# A minibinder against 2'-deoxynucleoside 5'-phosphate N-hydrolase 1

The starting design is a 66-residue minibinder that lays its second and third helices against a bacterial 2'-deoxynucleoside 5'-phosphate N-hydrolase 1. Nothing here has been made or assayed; structures and outcomes alike are computed.

Target sequence: MRLYLTHSTSYDYKNELYEPLKQTLGKEYDIFLPHEEHSEGVKSKDIISECDIVLAEVSQPSTGQGIELGWADSNNKPIICFYRTGSKVSSALRFITNNHIDYESSSDMIKKLYIEIEHLTN

Starting design: SEEERRALAELARTPAGEALYEAALQEYARIREERRRSGGASSYSPEYLVALMAFMALYDELLQVQ

On binder helix 2, Leu25 and Ala29 meet target Ala92 and Phe95, while Tyr28, Arg32 and Arg35 make polar contacts with target Asp73. On helix 3, Val50 and Met53 cover the target helix around Gly70, and Glu61 hydrogen-bonds to target Thr63. Residues below are the binder's unless identified as the target's. Each step mutates the incumbent, the best design so far.

## Helix 3 and the interface margins

Step 1 puts alanine in place of Pro46, which grazes target Trp71 and Ser74, and phenylalanine in place of Leu58, which rests on target Thr63. The ranking is essentially unchanged, so the incumbent stays. Ala46 lies against target Trp71, and Phe58 keeps leucine's partner, apparently gaining little from its ring.

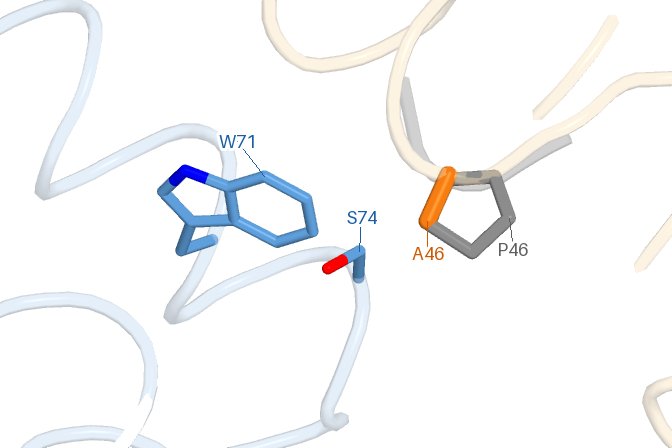
Alanine in place of Pro46 beside target Trp71 and Ser74, with the old side chain gray, the new one orange and target residues blue. Each close-up shows one of several predicted models, with close polar atoms joined by dashes; a bond that most other predictions lack is treated as absent in the text.

Step 2 pairs phenylalanine in place of Leu58, again by target Thr63, with alanine in place of Glu33, which has no stable contact. The variant ranks level and is not kept. Ala33 stays clear of the target, and Phe58 finds no new partner.

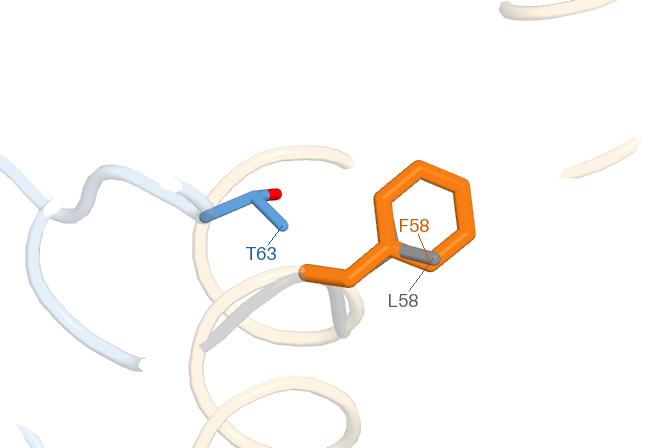
Phenylalanine in place of Leu58, with target Thr63.

Step 3 tries asparagine in place of Gly40, a loop residue without contacts, and histidine in place of Ala57, which skims target Pro61, Ser62, Thr63 and Gly66. Predicted affinity holds steady, and the incumbent remains. Asn40 brushes target Asn76 and His57 meets target Gly66, but Arg32 leaves target Phe95, perhaps offsetting any gain.

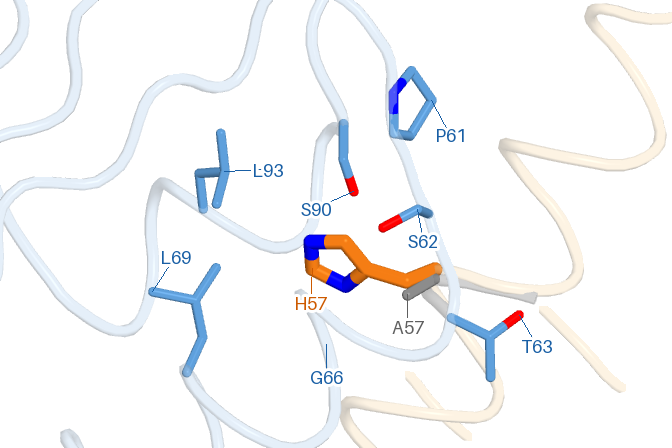
Histidine in place of Ala57, with target residues including Pro61, Ser62, Thr63 and Gly66.

## Facing target Ser90 to Ile96

Step 4 introduces arginine in place of Tyr28 and isoleucine in place of Asp60. The tyrosine hydrogen-bonds to target Asp73 and touches target Ile96; the aspartate hydrogen-bonds to target Ser90 and touches target Pro61. The pair ranks far worse. No reliable pose emerges, so the loss of those hydrogen bonds is only a possible cause.

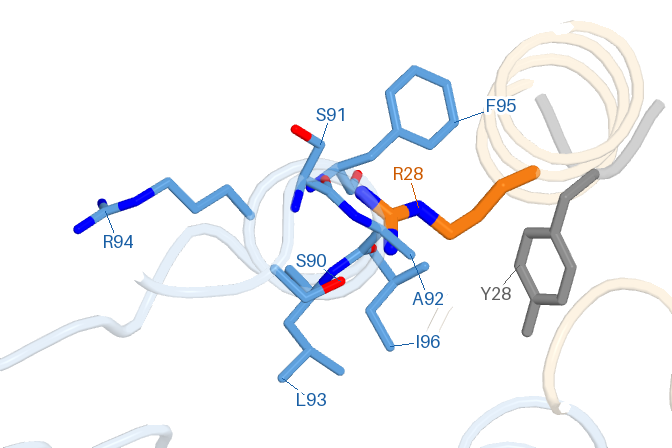
Arginine in place of Tyr28, overlaid on the earlier pose beside target Ser90 through Ile96.

Step 5 sets lysine in place of Tyr21, leucine in place of Met56 and glycine in place of Ala57. Tyr21 grazes target Ser90 through Ala92, Met56 rests on target Ala92, and Ala57 skims target Pro61 through Thr63 and Gly66. The combination is expected to reduce affinity. Leu56 preserves its contact, but Lys21 has none and Gly57 loses target Gly66, suggesting thinner packing.

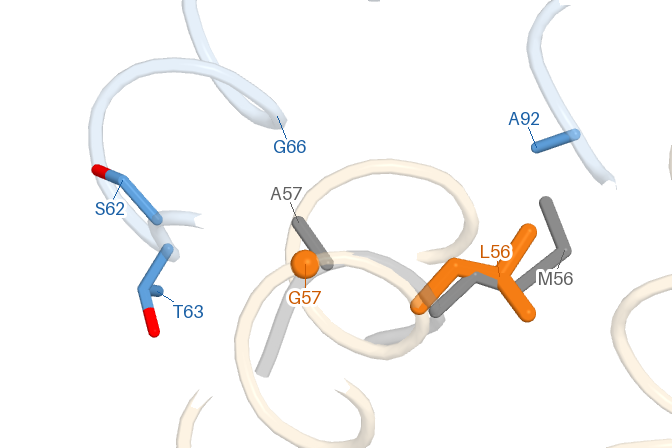
Glycine in place of Ala57 and leucine in place of Met56, with target Ser62, Thr63, Gly66 and Ala92.

## Helix 2 and the middle of helix 3

Step 6 puts tyrosine in place of Arg35 and phenylalanine in place of Ser38. Arg35 forms a salt bridge with target Asp73 and hydrogen-bonds to its backbone and to target Asn76; Ser38 has no lasting contact. This design ranks better and becomes the incumbent. Tyr35 only brushes target Ser74, and Phe38 stays free, so the benefit may be indirect. Arg36 now makes the bonds Arg35 made, Tyr21 hydrogen-bonds to the backbone of target Ala92, and Glu61 gains packing against target Thr63 as Leu58 loses it.

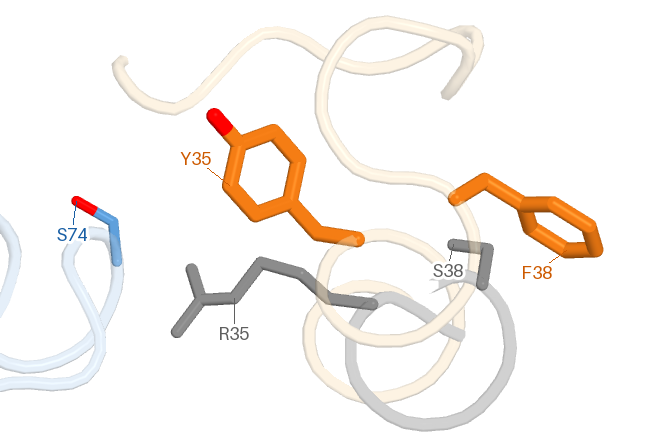
Tyrosine in place of Arg35 and phenylalanine in place of Ser38 near target Ser74, with the old binder overlaid on the new pose.

Step 7 tests valine in place of Tyr35, which brushes target Ser74, and glycine in place of Ala57, near target Gly66. Affinity is expected to fall. Both light contacts disappear, although Leu58 regains target Thr63. Valine's poor fit in helices may also contribute.

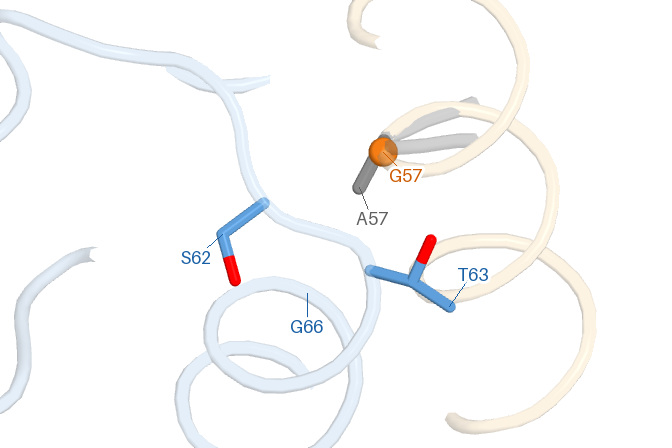
Glycine in place of Ala57, with target Ser62, Thr63 and Gly66.

Step 8 combines glycine in place of Ala57 with glutamate in place of Gln26 and leucine in place of Glu27; of the three old residues, only Ala57 reaches the target. The result ranks about the same and is set aside. Glu26 and Leu27 make no contacts, and Gly57 sits as before. Glycine thus seems tolerable, pointing toward valine as the liability in step 7.

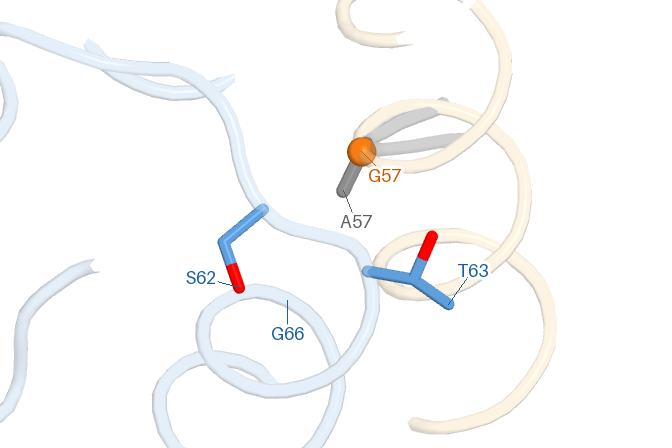
Target Ser62, Thr63 and Gly66 beside glycine in place of Ala57.

Step 9 brings phenylalanine in place of Tyr21, which bonds to the backbone of target Ala92, and valine in place of Met53, which spans target Gly66, Gly70, Ala92 and Ile96. It ranks worse. Phe21, lacking the hydroxyl, merely grazes target Ser91, and the shorter Val53 reaches only the two glycines. Either loss could explain the decline.

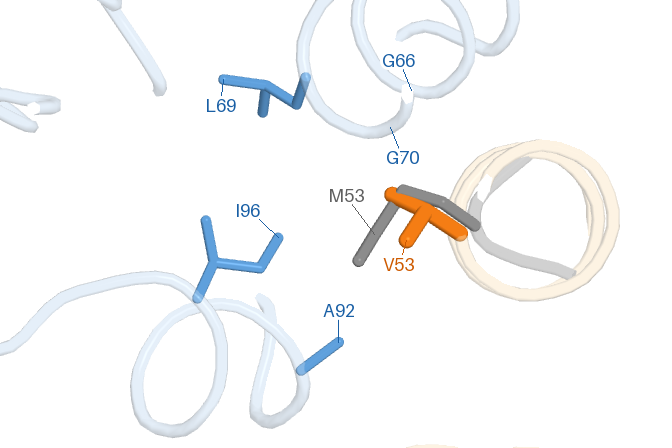
Valine in place of Met53, with target Gly66, Leu69, Gly70, Ala92 and Ile96.

## Around target Asp73 and Thr63

Step 10 puts arginine in place of Tyr35, glycine in place of Ala57 and phenylalanine in place of Leu58. The old residues make light contacts, the first with target Ser74 and the others around target Thr63. The trio is expected to reduce affinity sharply. Arg35 recovers its original bonds and Phe58 meets target Thr63, but Tyr21 loses its hydrogen bond, and Pro46 and Glu47 leave target Trp71. The restored salt bridge may come with poorer seating overall.

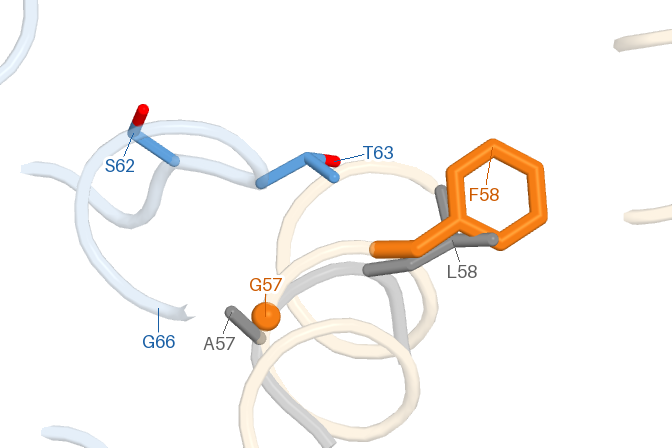
Glycine in place of Ala57 and phenylalanine in place of Leu58, with target Ser62, Thr63 and Gly66.

Step 11 uses glutamate in place of Arg36, which bonds to target Asp73 and Asn76, and glycine in place of Ala57, near target Gly66. The variant ranks much worse. Glu36 holds no contact, and the Tyr21 hydrogen bond goes too. Charge reversal is the likely cause, since it trades a salt bridge for repulsion from target Asp73.

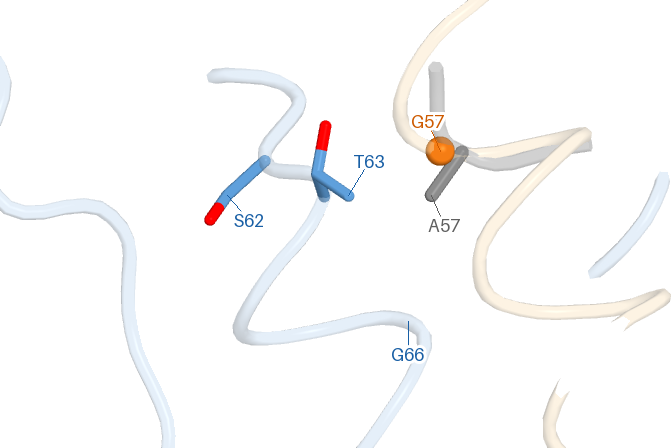
Glycine in place of Ala57, shown against target Ser62, Thr63 and Gly66.

Step 12 sets leucine in place of Glu27, lysine in place of Arg36 and alanine in place of Pro46. Glu27 is off the interface, Arg36 engages target Asp73 and Asn76, and Pro46 rests on target Trp71. Together the mutations are expected to enhance affinity, and all three enter the incumbent. Lys36 keeps the salt bridge and hydrogen bonds while shifting its packing from target Asn76 to Asp73. Ala46 retains target Trp71, Leu27 stays free, and Tyr35 settles onto target Ser74. A closer fit around the aspartate is plausible, though no mutation is isolated.

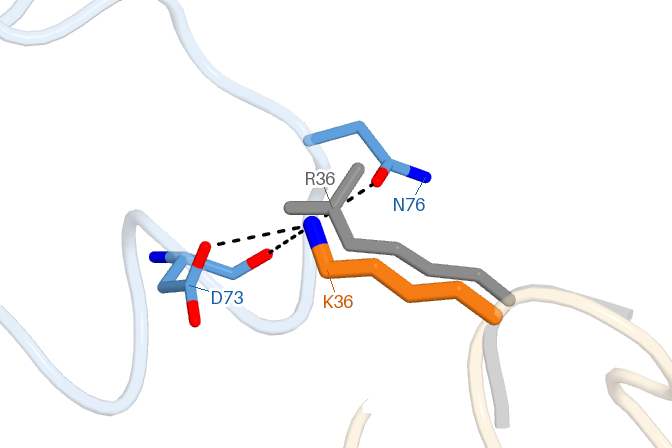
Lysine in place of Arg36, with target Asp73 and Asn76.

Step 13 tries arginine in place of Ala41, a loop residue without contacts, and phenylalanine in place of Leu58, which now only grazes target Thr63. The ranking hardly moves, and the incumbent stands. Arg41 finds no partner, and Phe58's fuller contact with that threonine seems to add little.

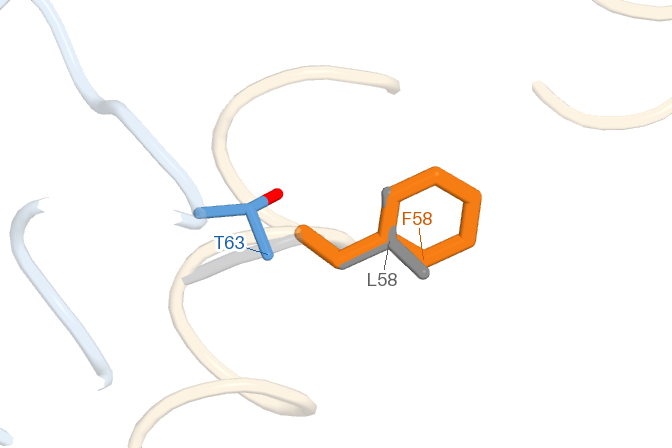
Target Thr63 beside phenylalanine in place of Leu58.

Step 14 introduces arginine in place of both Ala23, which is off the interface, and Lys36, which engages target Asp73 and Asn76. This ranks worse. Arg23 makes no steady contact, while Arg36 keeps the polar bonds but packs against target Asn76 instead of Asp73. That supports a preference for lysine, although Arg23 could share responsibility.

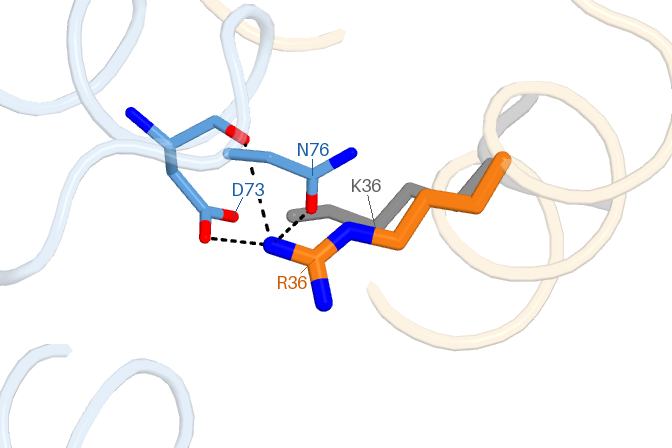
Arginine in place of Lys36, with target Asp73 and Asn76.

## The central helical faces

Step 15 puts valine in place of Ala54, which skims target Thr63, Gly66 and Ile67, and tyrosine in place of Met56, which lies on target Ala92. A large reduction in affinity is expected. The variant cannot be placed with confidence; the added bulk may crowd the closely apposed helices.

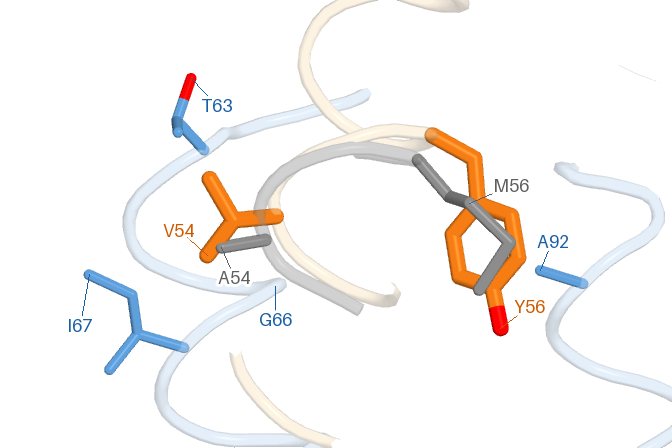
Valine in place of Ala54 and tyrosine in place of Met56, with target Thr63, Gly66, Ile67 and Ala92.

Step 16 tests proline in place of Arg32, which salt-bridges target Asp73 and touches target Phe95, and glycine in place of Leu49, which rests on target Ser74. The design ranks far worse. Its pose is uncertain, plausibly because both mutations remove interface side chains and tend to destabilize helices.

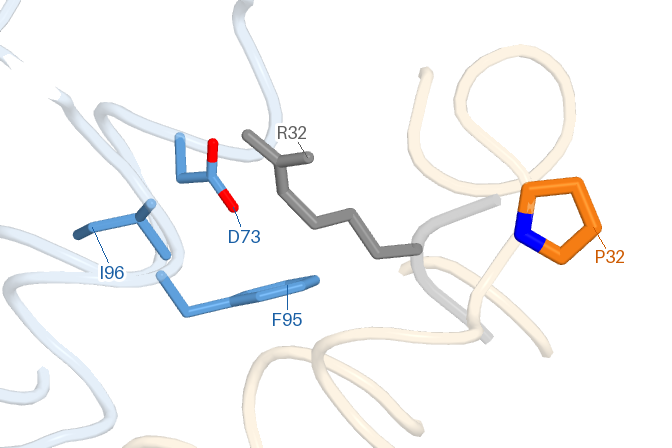
Proline in place of Arg32, overlaid on the earlier pose beside target Asp73, Phe95 and Ile96.

## The whole interface

The best design comes from step 12 and carries Leu27, Tyr35, Lys36, Phe38 and Ala46. It ranks far better than the start, with a confidently predicted interface.

Final design: SEEERRALAELARTPAGEALYEAALQLYARIREEYKRFGGASSYSAEYLVALMAFMALYDELLQVQ

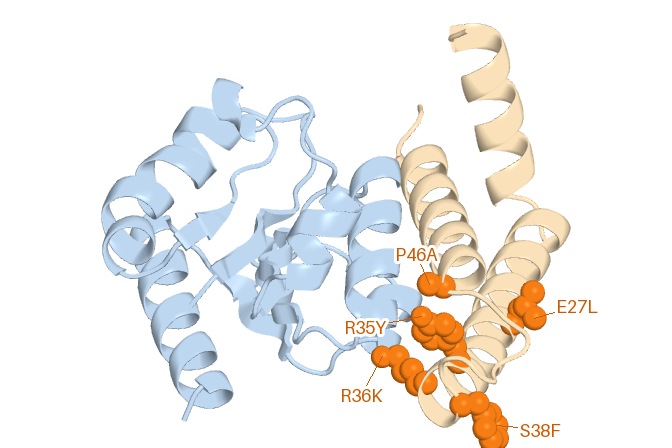
The final complex, with the target pale blue, the binder pale orange and side chains that differ from the start as orange spheres.

The predictions favor a hydrophobic center: Leu25, Ala29, Val50, Met53 and Met56 against the target helices bearing Gly70 and Ala92, with a long side chain at 53. Around target Asp73, they favor positive charges at 32 and 36, probably lysine at 36, and a hydrogen bond from Tyr28. Tyr21 and Glu61 supply flanking hydrogen bonds, and Tyr35 covers target Ser74.

Phenylalanine at 58 offers no evident gain. Because mutations come in groups, the cautions are inferences: the predictions disfavor an acid at 36, valine at 35 or 53, replacing Tyr21, changing Tyr28 and Asp60 together, added bulk at 54 and 56, and helix breakers at 32 and 49.